# Side-chain swaps in a minibinder against a bacterial Mvd1 C-terminal domain-containing protein

The target is a bacterial protein containing an Mvd1 C-terminal domain. Its binding site is mostly helical, with contributions from strands, loops and the N-terminus.

Target sequence: MNDAILIVNDKTKKTGSSTGHALMETNPYASARYHQAHQHVIQLHDVLTLGNMDRFIEIVEQEALTLHALMMASQPGYMLMEGGTLSIVNLIRQFRNDTKIPLCFTLDAGPNVHLLYPDAYKTEIVDLINRELLLFCTSNHFLDDGIGSGPAKVTNQE

Starting 63-residue binder: MTEKEEFKELFKEAIKIVKKIIEELKKMAKETDDKEEKKKLKDLIVGYKVVLRIAKNPYDLLN

Predicted starting complex, target first:
Amino acid sequence: MNDAILIVNDKTKKTGSSTGHALMETNPYASARYHQAHQHVIQLHDVLTLGNMDRFIEIVEQEALTLHALMMASQPGYMLMEGGTLSIVNLIRQFRNDTKIPLCFTLDAGPNVHLLYPDAYKTEIVDLINRELLLFCTSNHFLDDGIGSGPAKVTNQE
Amino acid sequence: MTEKEEFKELFKEAIKIVKKIIEELKKMAKETDDKEEKKKLKDLIVGYKVVLRIAKNPYDLLN
Repeated sequence: MNDAILIVNDKTKKTGSSTGHALMETNPYASARYHQAHQHVIQLHDVLTLGNMDRFIEIVEQEALTLHALMMASQPGYMLMEGGTLSIVNLIRQFRNDTKIPLCFTLDAGPNVHLLYPDAYKTEIVDLINRELLLFCTSNHFLDDGIGSGPAKVTNQE
Repeated sequence: MTEKEEFKELFKEAIKIVKKIIEELKKMAKETDDKEEKKKLKDLIVGYKVVLRIAKNPYDLLN
């Protein structure tokens, strides 16, 4: 399983915890969000134990989009996505539907996109990144193995 | 305890458990000589790192 990071904007700071805390004080969906996120953590443990890749993708992508939707619905609303973020997400969903390759995205509190995919599909995914997804990024490269470890730049690695 | 404080404790505990799972998986991956089992364990580690991030996001919002 690989993790690639697509940098849509490297000059946008992530929302800090004090800003997020203040926004949650007035967000009408905060309680539902906490319940959902807790249930998803419990469900993902079972999903990983059973190896259900389709359910993993469904939950992980729903969590990513829910985080962004919650921030949009706050007062003031926060647009953590950029146009490039949305374009990449739509292309990933189309690619997965067309090829049945189990490509998953996740998002943090910012515009950048993480790709998760099995090692067996690395050639196909690197081709997709270079051919279509880098068009929406600030650089001509992506970062490999970025989740939970410091970023390491990857330029045209196969 | 308020609902916010209850969820803060729930996510704190979930983070602790998931971190422990990741450390046990790393130990198992180190100890196995089977390439296919080592690969499965490494894939699980990546998956649980994603779970950890999902648990940390609402925890950070509560703090």

All structures and binding effects described here come from computational prediction, with no laboratory measurement. Each round is built on and compared with the working design, the best so far. Swaps always refer to the binder, which meets the target through two helices.

## The second helix and its flanks

Round 1 makes G47L/D60N in the second helix. Gly47 only grazes target Leu48 and Phe56, and Asp60 grazes target Ser17. The variant is predicted to bind more tightly and becomes the working design. Leu47 packs against target Met1, Leu48, Met53 and Phe56, Asn60 makes no lasting contact, and binder Arg53 switches from target Asp108 to Asp3. Filling a hydrophobic gap plausibly helps, though neither swap is tested alone.

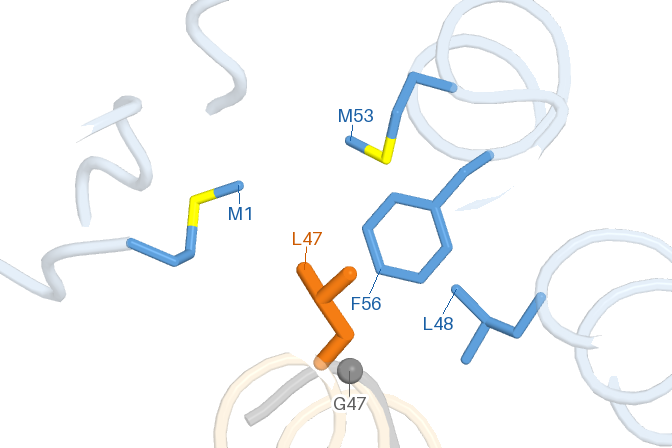
G47L beside target Met1, Leu48, Met53 and Phe56, with the old side chain gray, the new one orange and target residues blue. Each close-up shows one of several predicted models, with close polar atoms joined by dashes; the text goes by what most predictions agree on, which may be fewer bonds.

Round 2 combines K4N/V50G/L61T. First-helix Lys4 pairs with target Glu25; on the second helix, Val50 rests on target Phe56, Val60 and Leu116, and Leu61 on Met24 and Met71. Predicted binding is far weaker, and the binder cannot be placed reliably. Losing a charge and hydrophobic bulk together may explain this.

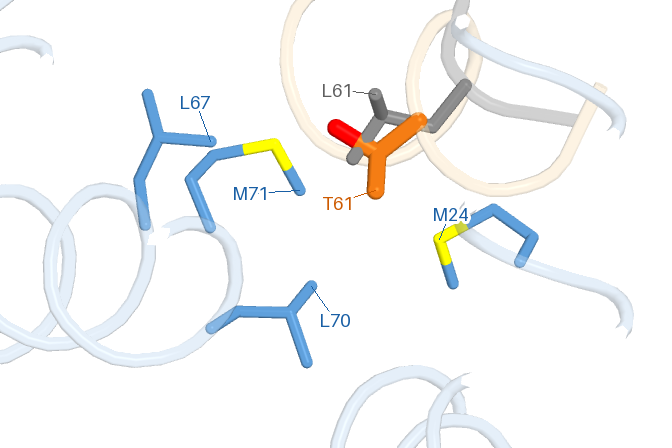
L61T, overlaid on the earlier pose, with target Met24, Leu67, Leu70 and Met71.

Round 3 tests K39N at a second-helix lysine that forms a salt bridge with target Asp119. Predicted binding is essentially unchanged. Asn39 has no steady partner, suggesting that the bridge contributes little.

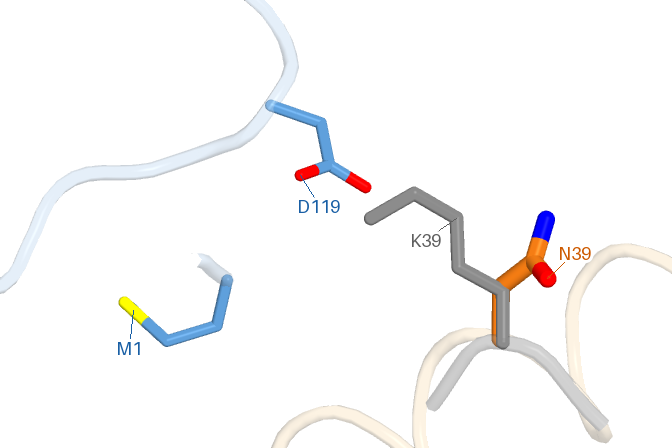
K39N with target Met1 and Asp119.

In round 4, L61E replaces the leucine lying against target Met24 and Met71. This design is predicted to bind more tightly and is carried forward. Glu61 packs on target Met24 and Tyr34 and forms a salt bridge with Arg33. Glutamate probably suits this spot because its methylene groups retain some packing while its carboxylate meets a positive charge.

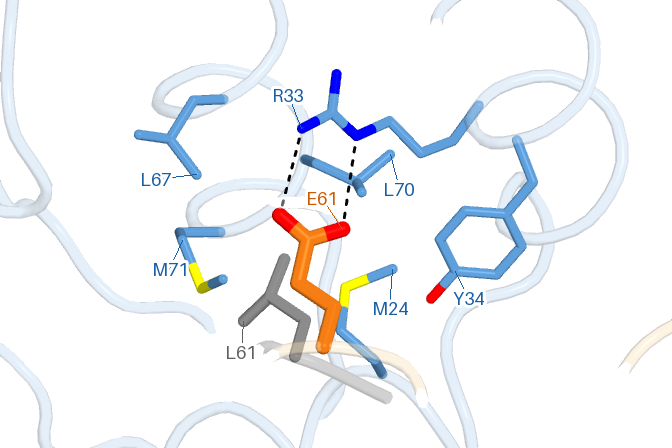
L61E with target Met24, Arg33, Tyr34 and neighbors.

## The aromatic patch and the middle of the interface

Round 5 makes F7L/E23A in the first helix. Phe7 lies against target Tyr34 and His35, while Glu23 has no regular target contact. The prediction shows no appreciable change. Leu7 keeps the same partners and Ala23 gains none, so an aromatic ring appears unnecessary at position 7.

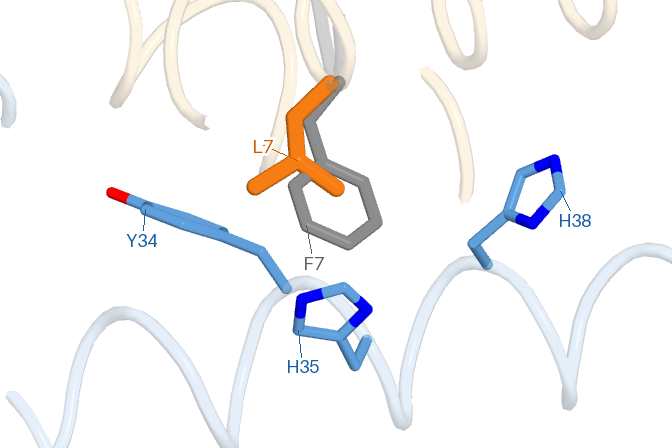
F7L with target Tyr34, His35 and His38.

Round 6 introduces D43L/Y48I in the second helix. Asp43 packs on target Met1 and hydrogen-bonds to its backbone, close to the like-charged Asp119; Tyr48 hydrogen-bonds to target His45 and rests on Leu48. The variant is predicted to bind far more weakly, with no dependable pose. Neither new side chain can hydrogen-bond, a possible cause.

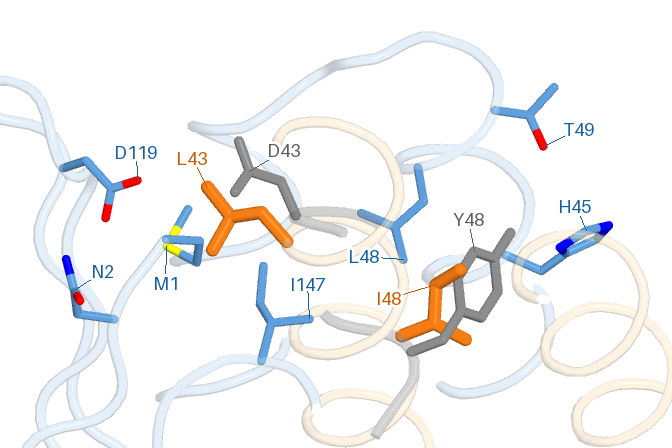
D43L/Y48I, overlaid on the earlier pose, with target Met1, His45, Leu48, Asp119 and neighbors.

Round 7, Y48T/E61M, alters the tyrosine at target His45 and Leu48 and the glutamate paired with target Arg33. Much weaker binding is predicted. Thr48 scarcely reaches target Leu48, while Met61 packs on target Gly20, Met24, Leu67 and Met71. That packing apparently cannot offset the lost polar bonds and aromatic bulk.

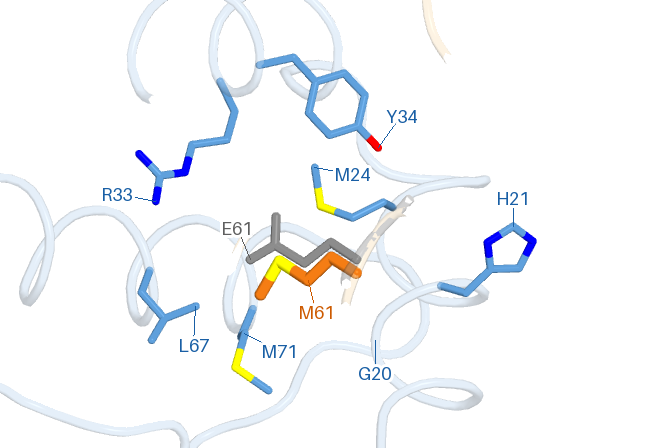
E61M with target Gly20, Met24, Arg33, Leu67, Met71 and neighbors.

Round 8 isolates F7L, at the ring touching target Tyr34 and His35. The design is predicted to bind about as tightly as the working design. Leucine preserves both contacts and seems an adequate substitute.

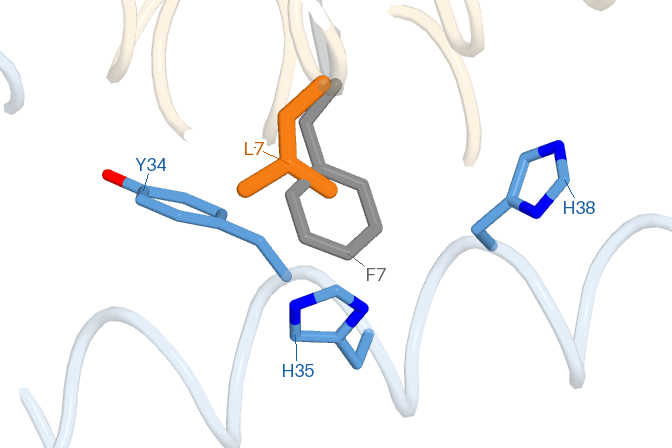
F7L with target Tyr34, His35 and His38.

Round 9 applies Y48D/R53Y to the tyrosine bonded to target His45 and the second-helix arginine paired with target Asp3. Predicted binding weakens sharply. Binder Asp48 only brushes target His45 and Leu48, and Tyr53 skims target Thr106, Leu107 and Asp108. Binder Leu47, Val50 and Pro58 also lose some packing, suggesting a broader loosening that cannot be assigned to either swap.

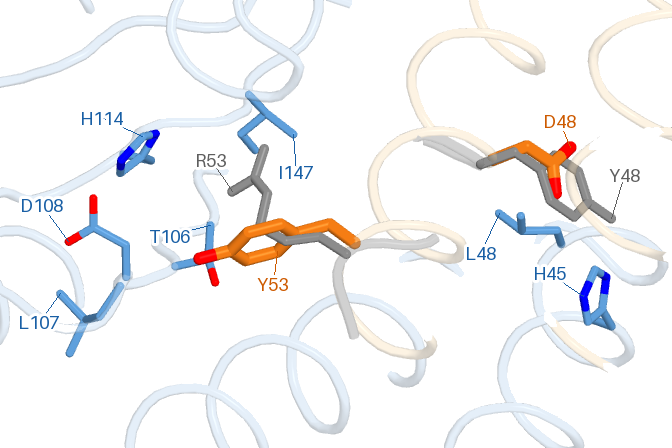
Y48D/R53Y with target His45, Leu48, Thr106, Leu107, Asp108 and neighbors.

Round 10 tries D43P/V50L, where Asp43 holds the target Met1 backbone and Val50 meets target Phe56, Val60 and Leu116. The pair is predicted to bind far more weakly. Pro43 hardly touches Met1, and Leu50 keeps Phe56 and Val60 but loses Leu116. Proline may distort the helix, and leucine may fit less well than valine.

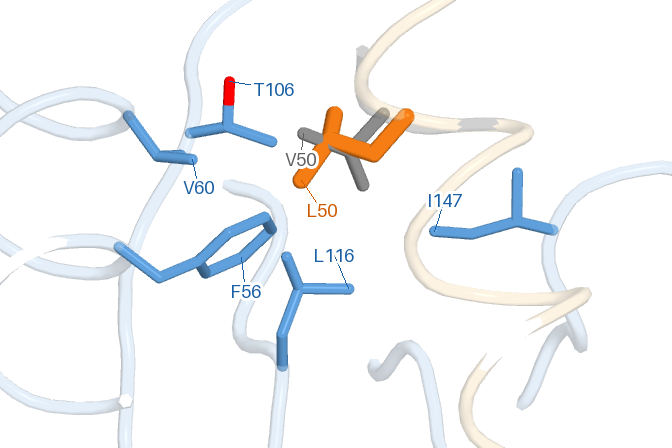
V50L with target Phe56, Val60, Leu116 and neighbors.

## The arginine site and the polar rim

Round 11 pairs Y48W/E61A, replacing the partners of target His45 and Arg33. Binding is predicted to be much weaker. Trp48 packs on target His45 and Leu48 without the hydrogen bond, and Ala61 retains only target Met24. Either lost polar interaction could contribute.

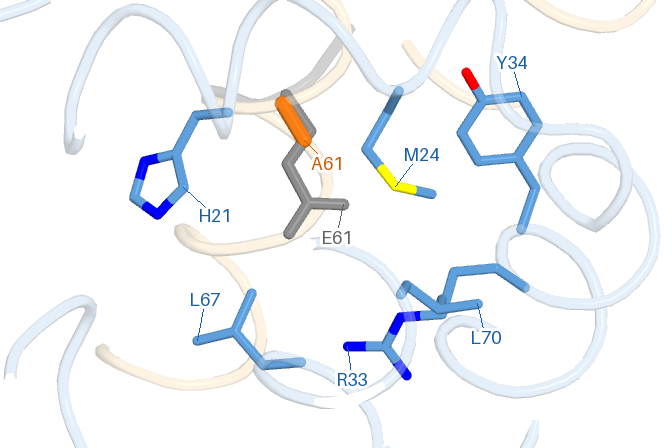
E61A with target Met24, Arg33, Tyr34 and neighbors.

Round 12 makes E61A alone, removing the side chain that touches target Met24, Arg33 and Tyr34. It is predicted to bind more weakly. Alanine again reaches only Met24, supporting a role for the salt bridge and Tyr34 packing. The drop is smaller than in round 11, implying that Y48W carries its own cost.

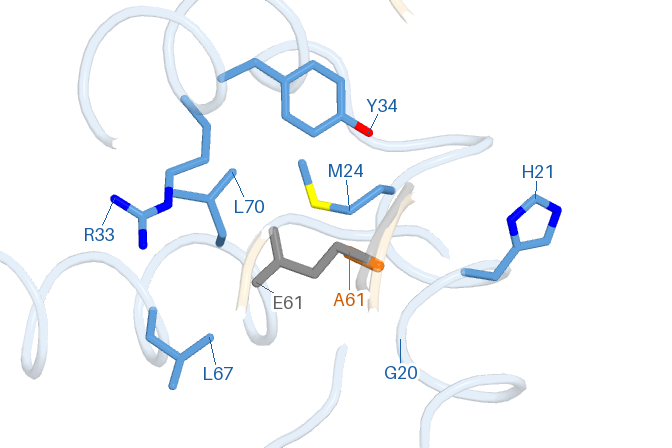
E61A with target Met24, Arg33, Tyr34 and neighbors.

In round 13, K4R changes the lysine paired with target Glu25. Predicted binding holds steady. Arg4 only grazes target His21 and Glu25, so this bridge also looks dispensable.

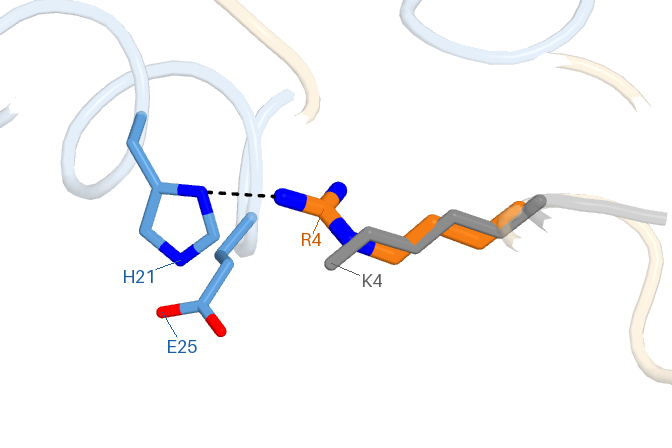
K4R with target His21 and Glu25.

Round 14 combines E3A/L47M/E61R. First-helix Glu3 hydrogen-bonds to target Ser31 and His35, Leu47 sits among target Met1, Leu48, Met53 and Phe56, and Glu61 pairs with target Arg33. The result is predicted to bind more weakly. Ala3 loses its contacts, Met47 keeps leucine's partners, and Arg61 packs on target Met24 with a backbone hydrogen bond to His21. Charge reversal near Arg33 is a plausible but unisolated cause.

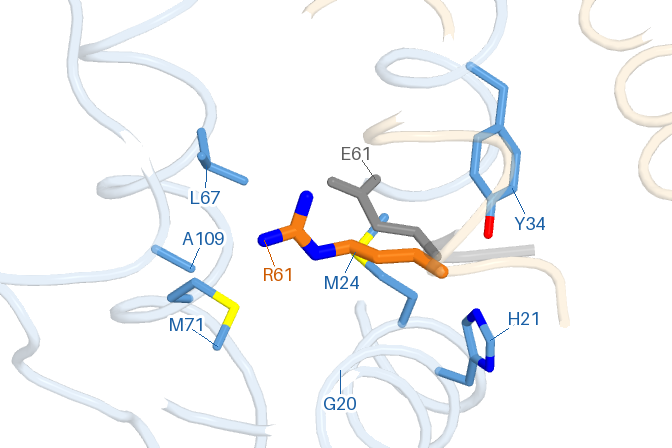
E61R with target His21, Met24, Tyr34 and neighbors.

Round 15 tests D43N at the aspartate bonded to target Met1 and close to target Asp119. Little changes in predicted binding. Asn43 keeps the hydrogen bond and packing while removing the like charge, though binder Lys39 loses its bridge to Asp119. The negative charge thus seems optional.

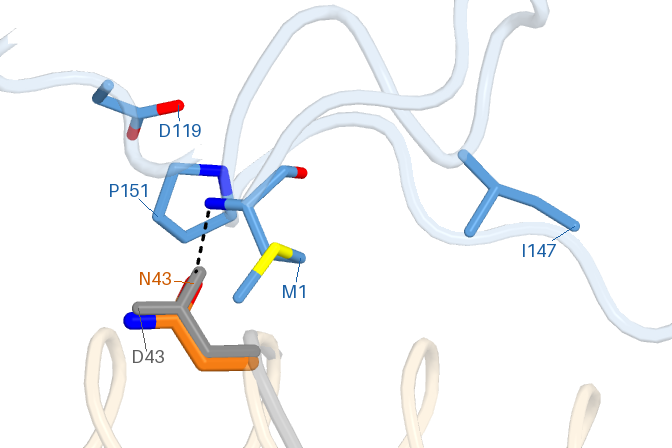
D43N with target Met1, Asp119, Ile147 and Pro151.

## The helices around target Tyr34

Round 16 places F7Q against target Tyr34 and His35, the phenylalanine's partners. Predicted binding stays comparable. Gln7 touches only Tyr34, suggesting that this position tolerates a polar side chain too.

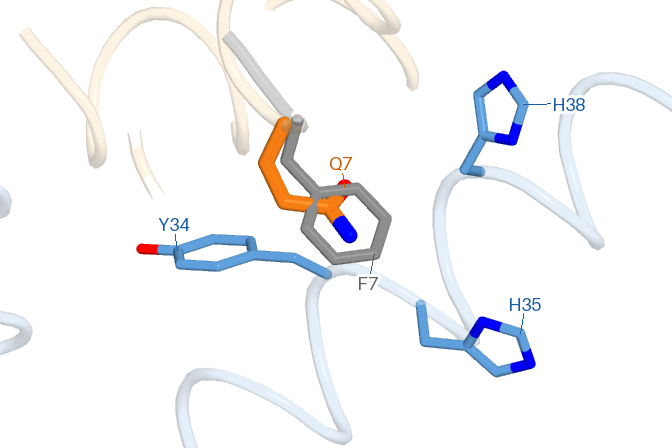
F7Q with target Tyr34, His35 and His38.

Round 17 makes F7L/I17E/N57Q. Phe7 contacts target Tyr34 and His35, first-helix Ile17 has no stable target contact, and second-helix Asn57 lightly touches target Arg33 and Leu67. The variant is predicted to bind more tightly and becomes the working design. Leu7 keeps its position's partners, Glu17 has none, the longer Gln57 packs on target Leu67, and binder Glu61 gains a hydrogen bond to target Tyr34. Because F7L alone is neutral, the gain probably involves I17E or N57Q, but their effects are not separated.

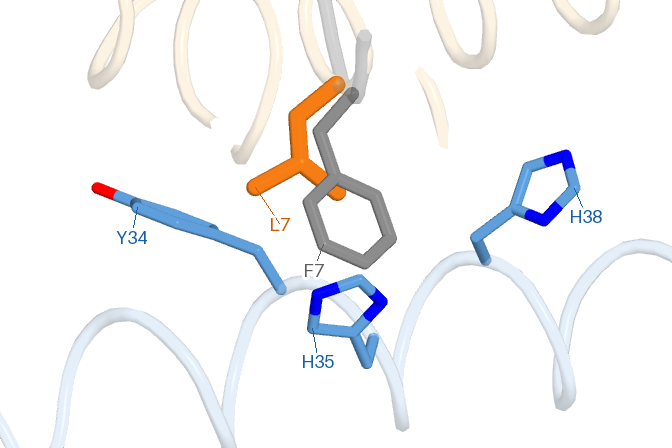
F7L with target Tyr34, His35 and His38.

## The interface as a whole

The round 17 design is the best overall. It carries F7L/I17E/G47L/N57Q/D60N/L61E, has a confidently modelled interface and is predicted to bind far more tightly than the starting binder.

Final sequence: MTEKEELKELFKEAIKEVKKIIEELKKMAKETDDKEEKKKLKDLIVLYKVVLRIAKQPYNELN

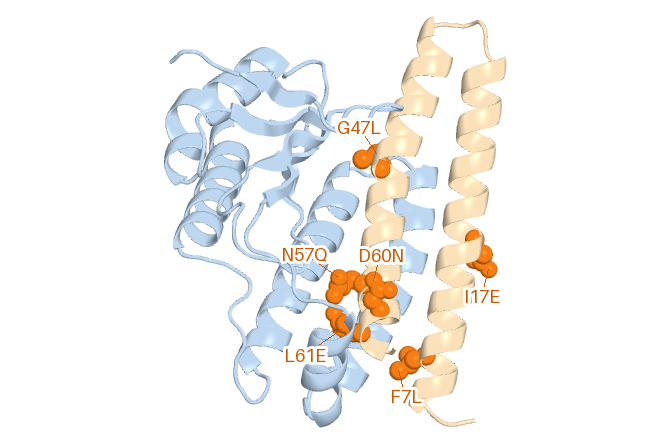
The final complex, with the target pale blue, the binder pale orange and side chains that differ from the start as orange spheres.

The predictions favor a hydrophobic center on the binder's second helix, with Leu47 and Val50 covering the patch around target Phe56, and Tyr48 combining packing with a hydrogen bond to target His45. Evidence for these comes from combined swaps, as it does for Arg53 facing target Asp3 and Gln57 against target Leu67. The clearest isolated preference is for glutamate at binder position 61, beside target Arg33 and Tyr34. Position 43 accepts aspartate or asparagine, both able to hydrogen-bond to the target Met1 backbone.

Binder positions 4, 7 and 39 tolerate the single swaps tried, while the Phe11 contacts with target Tyr34, Ala37 and His38 remain untested. The predictions argue against giving up Glu61 and, with less certainty about individual swaps, against replacing Tyr48, resizing Val50, or placing leucine or proline at position 43.